# Side-chain replacements in a minibinder against an antibiotic biosynthesis monooxygenase

The target is an antibiotic biosynthesis monooxygenase from Actinomycetes.

Target sequence: MVTSYGRESRCSRGILMAIRHIITIQVAPGRAADFADAFKPLKAAAQQEEGCEQYDLFQNLDAPDTLLMLERWTSQALLDEHTHRERTTNAALIEALIALWAPGTTPKLERYED

Starting binder sequence: SEIARKVIARMSDREKNYVRATVEFAKENGLSDKFVAFMIYIFLKENPDELERSLGGLVDSNDPDKQMEVLFEVAKILAQ

Backbone model:
Amino acid sequence: MVTSYGRESRCSRGILMAIRHIITIQVAPGRAADFADAFKPLKAAAQQEEGCEQYDLFQNLDAPDTLLMLERWTSQALLDEHTHRERTTNAALIEALIALWAPGTTPKLERYED
Amino acid sequence: SEIARKVIARMSDREKNYVRATVEFAKENGLSDKFVAFMIYIFLKENPDELERSLGGLVDSNDPDKQMEVLFEVAKILAQ
């Protein structure tokens, strides 16, 4: 931490560390490409948001209906703003993704601080 | 269900208000019950201590399907 105001490597105002999400998603059989297409506008919106360092979708080559989403946010506060936008202005984008989940499944979210 | 009511009994006013606001927004915009449950799931995951307090001992922390099922029922009850 620098002695002045700048706590860039640690925290300025209680923003201590970056937040990572790893989200494992089962998509409906054969619908991975559709999910990737539906994901694009959400990624585009997230990439314009303050604090978004990663917002990427990956496919398991051995299980093509299993997708992994990786997010990284510079602080919890900025991630909270993103989650609020998912619930409000971007809700339709989230709904479109939910419609493509494999029936009877729920994404598994793992949260890490680094 | 009994599990959902036990979860509600453990929830703070802040959490209950979040759920109610999410339900109301979904009604106004034609969003699914699964959307509501998923938003609540995300909200609780961002608060591990709150997740443990609200769901601990009632729902397996490694069973997202069961967690969503219970949160779906929570949303329905709080929407009354």

All structures and effects on binding described here are computed predictions, plausible estimates rather than measurements.

## 1. F38K and N62Q

In the starting binder, F38 on helix 3 rests against target I98, W101 and P107, while loop residue N62 grazes target K108. The mutant carrying F38K and N62Q ranks far worse. It cannot be placed reliably on the target, probably because a charged lysine suits that hydrophobic patch poorly, although the two replacements are not separated.

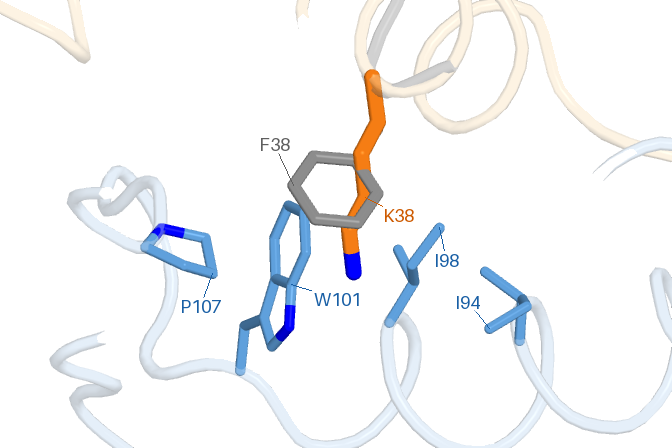
F38K overlaid on the earlier pose, with the old side chain gray, the new one orange, and target I94, I98, W101 and P107 blue. Here and below, any dashes link polar atoms that lie close in one sampled model; a bond that most other predictions lack is treated as absent in the text.

## 2. M68G and F72L

M68G and F72L both alter binder helix 5, where M68 touches target W101 and T106, and F72 has no steady target contact. This mutant ranks better and becomes the parent sequence. G68 only brushes T106, but binder F38 now reaches target I94 and binder Y41 meets T106. Binder M39 leaves target E86, and binder D65 loses a hydrogen bond to T106. Less bulk may let helix 3 settle more closely, though neither replacement can take the credit alone.

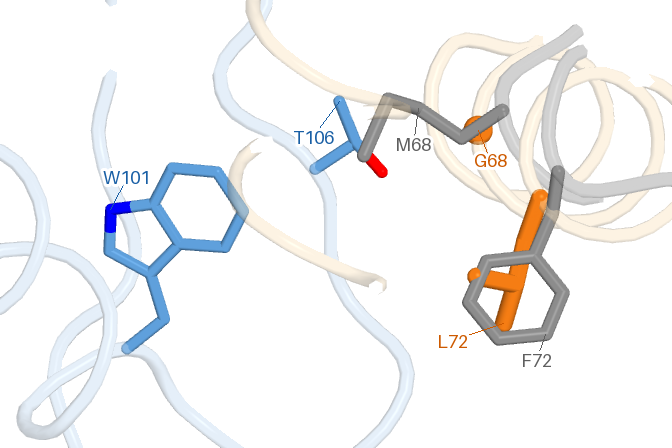
M68G and F72L, with target W101 and T106.

## 3. Y18D and G68N

Y18D replaces a tyrosine on binder helix 2 that lies against target R87, and G68N enlarges the glycine beside target T106. The pair ranks far worse than the parent sequence. N68 contacts T106, but D18 has no steady partner, and binder F38 loses target I94 and I98. Either the missing ring or the renewed bulk could unseat the hydrophobic contacts.

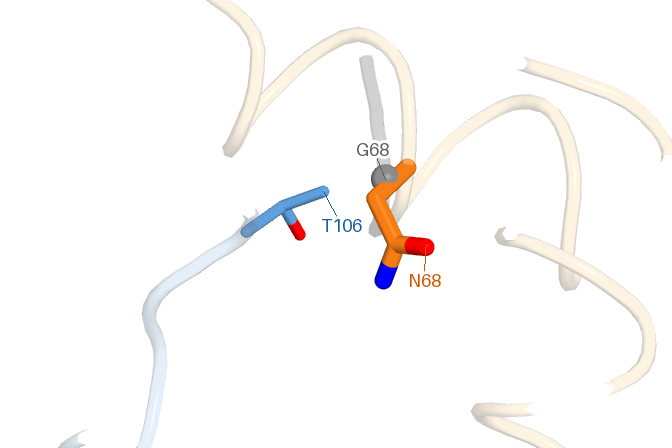
G68N beside target T106.

## 4. N17D and K45F

N17D changes a helix 2 residue without lasting target contact, and K45F changes a helix 3 lysine that touches target L109. The ranking is essentially unchanged, so the parent sequence stays. F45 spreads over target L109, E110 and R111, while binder Y41 loses its hydrogen bond to the L109 backbone. That loss, or a cost from D17, may offset the added packing.

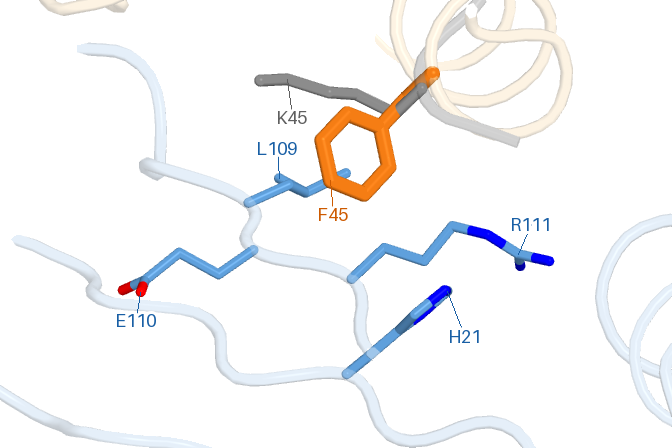
K45F with target H21, L109, E110 and R111.

## 5. F25D and D65L

Binder F25, on helix 2, contacts target T88, while D65, on helix 5, touches target T105 and hydrogen-bonds to the T106 backbone. With F25D and D65L, the design ranks far worse. D25 forms a salt bridge with target R87, and L65, whose side chain cannot hydrogen-bond, lies against target G104. Binder F38 also loses target I94 and I98, suggesting that these flanking positions help seat the central helix.

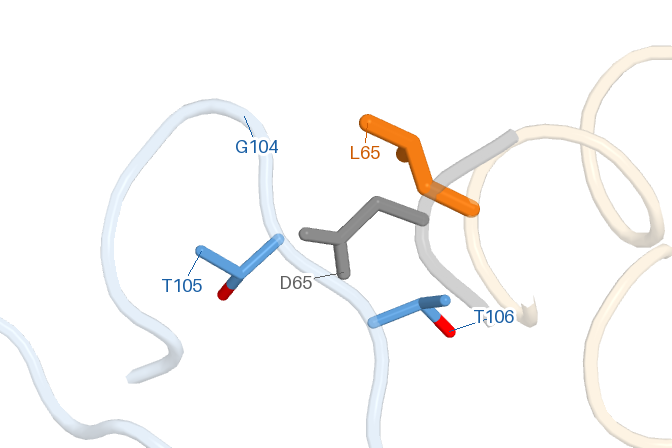
D65L with target G104, T105 and T106.

## 6. S32K and F38I

S32K replaces a binder loop serine whose backbone and side chain hydrogen-bond to target E95. F38I replaces the ring lying across target I94, I98, W101 and P107. The result ranks far worse, and no dependable binding arrangement emerges. Hydrophobicity alone may be insufficient at position 38, or lysine may fail to reproduce serine's short-range bonding despite complementing the charge of E95.

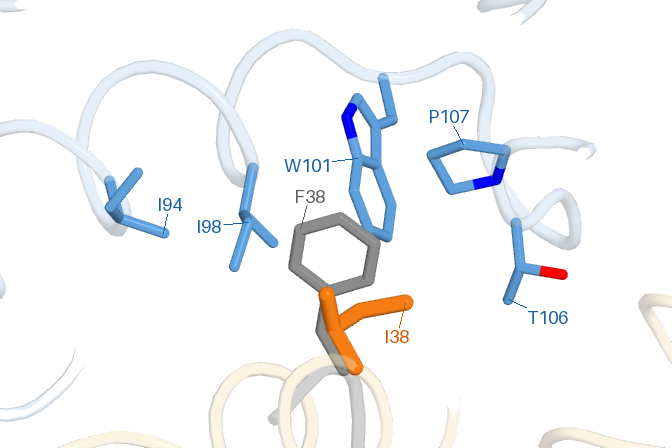
F38I with target I94, I98, W101, T106 and P107.

## 7. S32E and M39I

S32E changes the same partner of target E95, and M39I changes a helix 3 methionine resting on target R87. This mutant also ranks far worse. Its position on the target is uncertain, so contacts offer no explanation. Repulsion between E32 and E95 is plausible, as is a poor fit for the branched isoleucine.

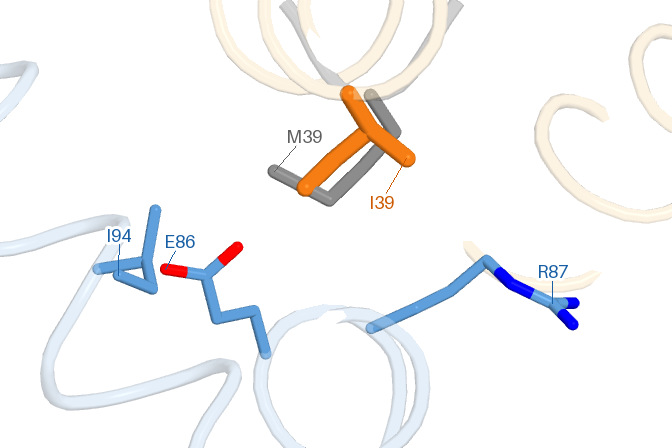
M39I with target E86, R87 and I94.

## 8. K34A and P64T

K34A shortens a helix 3 lysine lying along target I98, and P64T replaces a helix 5 proline touching target T106 and K108. Together they rank worse than the parent sequence. A34 and T64 only skim I98 and K108, respectively, and binder Y41 loses its T106 contact and its hydrogen bond to the target P107 backbone. Thinner packing at either site probably contributes.

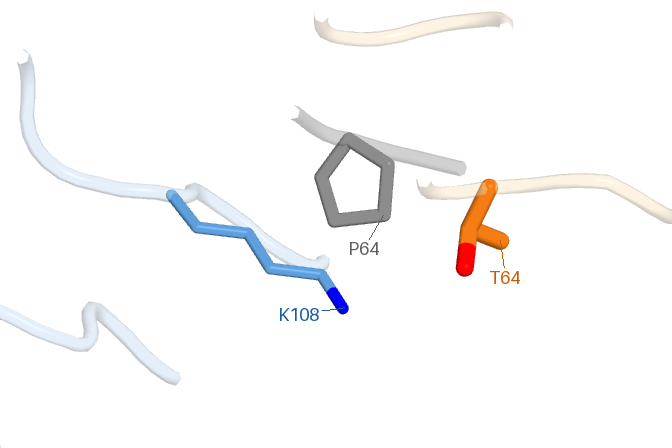
P64T near target K108, with the old binder overlaid on the new pose.

## 9. N62I and P64L

N62I and P64L put branched hydrophobic side chains where binder N62 grazes target K108 and P64 meets target T106 and K108. The mutant ranks worse. I62 finds no steady partner, L64 hardly reaches T106, and binder Y41 suffers the same losses as with P64T, despite new contacts elsewhere on helix 3. The repetition suggests that proline's compact ring helps align the binder with this target loop.

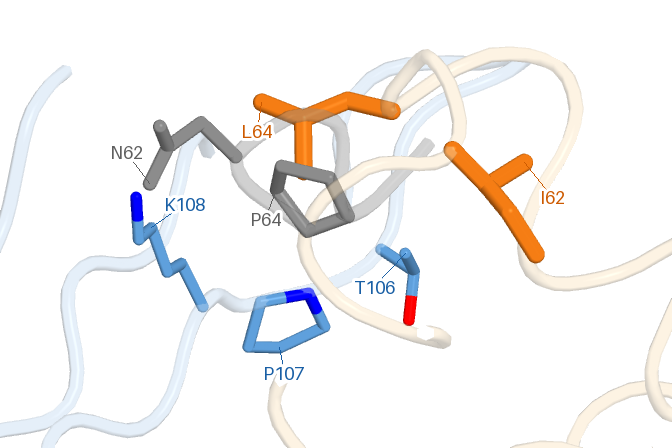
P64L and N62I, with target T106, P107 and K108.

## 10. F35Y and F38E

Binder F35, on helix 3, contacts target R87, A91, I94 and I98, next to the patch covered by F38. F35Y adds a hydroxyl here, and F38E introduces a charge. The design ranks far worse. The binder shifts, leaving Y35 in faint contact with R87 and E38 without a stable partner. The cost of burying a carboxylate is a likely cause, so tyrosine cannot be judged separately.

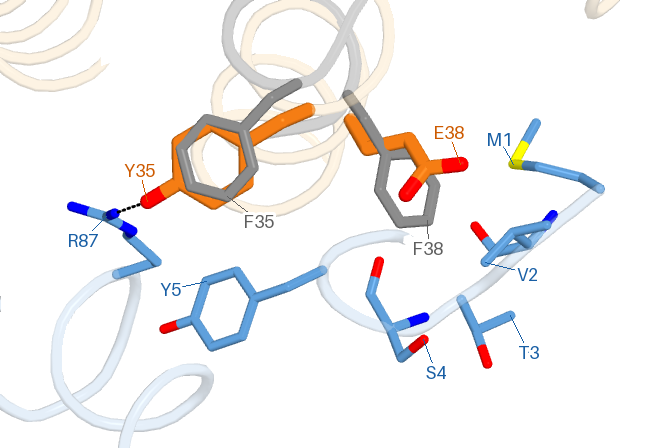
F35Y and F38E, with the old binder overlaid on the new pose and target M1 to Y5 and R87 drawn.

## 11. L31A and F38A

L31A trims a binder loop leucine touching target A91 and E95, while F38A removes the ring over target I94, I98, W101 and P107. This combination ranks far worse and yields no reliable placement. Since no charge is introduced, lost hydrophobic surface is the simplest reading.

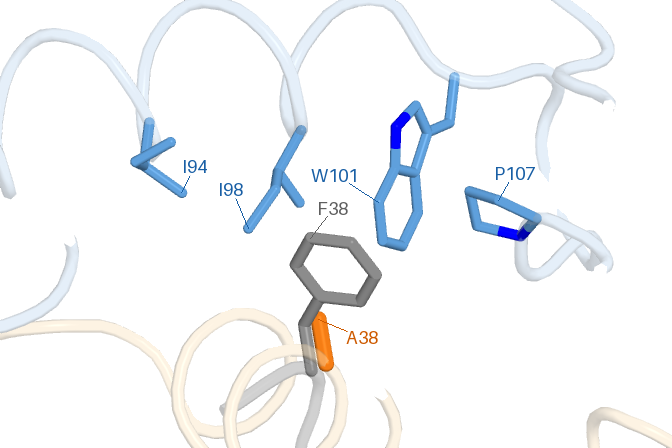
F38A with target I94, I98, W101 and P107.

## 12. T22S and M39R

Binder T22 on helix 2 and M39 on helix 3 both lean against target R87. The mutant with T22S and M39R ranks worse. S22 loses that contact, whereas R39 keeps it, forms a salt bridge with target E86 and hydrogen-bonds to the target T83 backbone. These gains do not explain the outcome; perhaps they fail to repay the cost of stripping water from arginine.

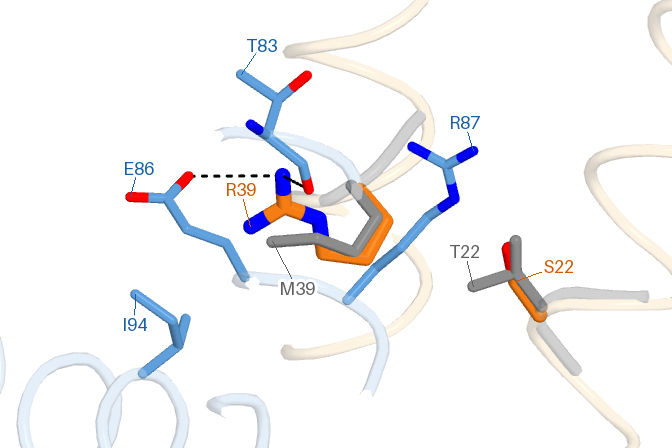
M39R and T22S, with target T83, E86, R87 and I94.

## 13. E46Y and P64S

Binder E46, on helix 3, hydrogen-bonds to target H21 and Q76 and forms a salt bridge with R111, though it lies near the target's like-charged D80. E46Y is paired with P64S, at the proline touching target T106 and K108. The mutant ranks worse. Y46 contacts target H21, L79 and T83 and bonds through its backbone to R111, while S64 keeps proline's partners and hydrogen-bonds to the T106 backbone. Losing the salt bridge or proline's rigidity may outweigh these additions.

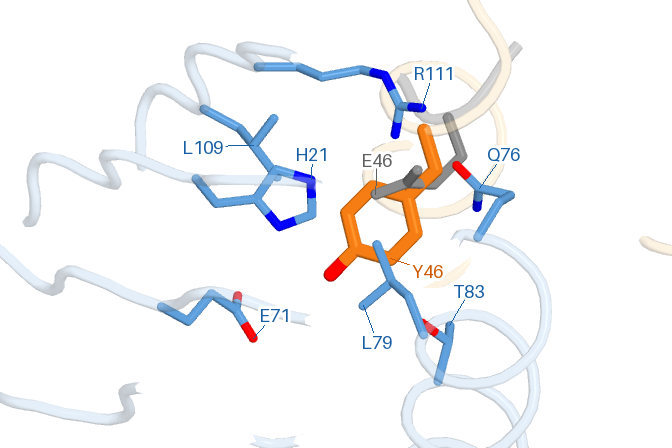
E46Y with target residues including H21, Q76, L79, T83 and R111.

## 14. E15L and K45F

K45F, at the binder lysine touching target L109, now accompanies E15L, at a helix 2 position without steady target contact. This mutant ranks better and becomes the parent sequence. F45 covers target H21 as well as L109, E110 and R111, and binder F25 gains target A91, although binder Y41 again loses its bond to L109. L15 stays off the interface. Because K45F brings no gain alongside N17D, its companion seems to matter, with leucine perhaps stabilizing helix 2.

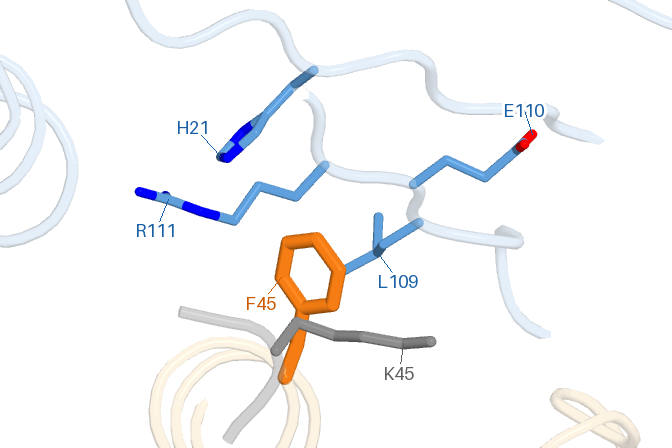
K45F against target H21, L109, E110 and R111.

## 15. F25D and F45G

F25D removes the binder ring on target T88 and A91, and F45G removes the one on target H21 and L109 to R111. The result ranks worse than the new parent sequence. D25 again pairs with target R87, and binder E46 regains bonds to target H21 and Q76, but G45 scarcely reaches L109 and R111. The polar gains apparently cannot replace aromatic packing, and glycine may also loosen helix 3.

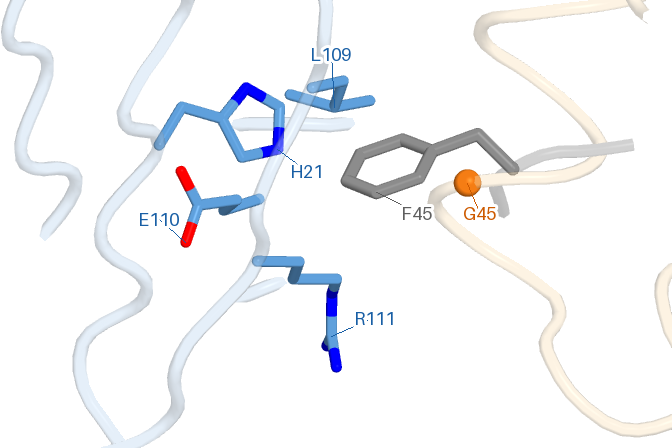
F45G with target H21, L109, E110 and R111.

## 16. F35S and F45M

F35S replaces the binder ring against target R87, A91, I94 and I98, while F45M puts a flexible chain in place of the ring on target H21 and L109 to R111. The mutant ranks worse. S35 makes only glancing contact with target E95 and I98, M45 retains only L109, and binder F25 and L31 both lose target A91. Reduced hydrophobic coverage is the likely cause.

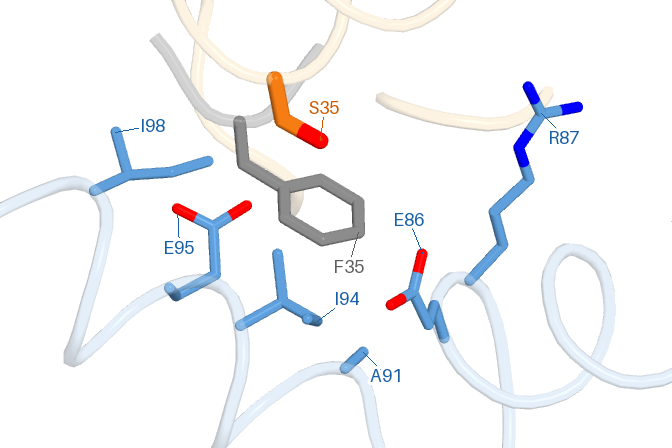
F35S with target E86, R87, A91, I94, E95 and I98.

## What the predictions favor

The best design is mutant 14, which carries E15L, K45F, M68G and F72L. It ranks far better than the starting binder and has a confidently predicted interface.

Final binder sequence: SEIARKVIARMSDRLKNYVRATVEFAKENGLSDKFVAFMIYIFLFENPDELERSLGGLVDSNDPDKQGEVLLEVAKILAQ

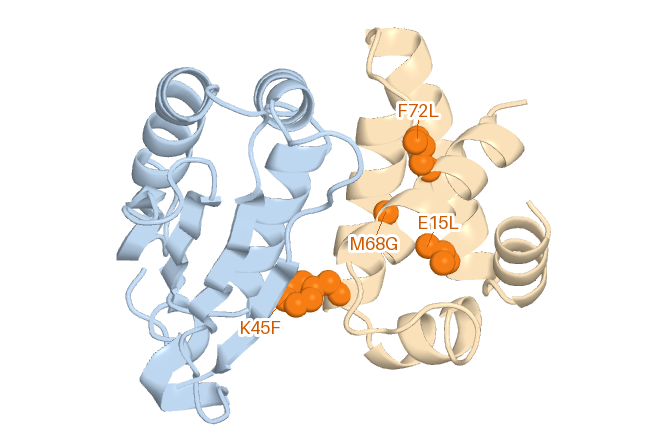
The final complex, with the target pale blue, the binder pale orange and side chains that differ from the start as orange spheres.

Because replacements come in pairs, preferences at single positions remain inferences. The predictions favor an aromatic face on binder helix 3, with F35 and F38 covering the target patch of A91, I94, I98, W101 and P107. Further along, binder Y41 meets target T106, P107 and L109, and binder F45 lies across the target strands, helping in combination with L15.

Around this face, the favored binder keeps Y18 and M39 against target R87, hydrophobic F25 and L31 near target A91, a small hydrogen-bonding S32 at target E95, and the long chain of K34 on target I98. On helix 5, rigid P64 and polar D65 engage target T106, with little bulk at binder position 68.

The predictions disfavor charged or smaller residues at binder position 38, loss of the other interface rings, long charged side chains at 32, and replacement of P64. New salt bridges to target E86 or R87 appear to be poor compensation for lost packing.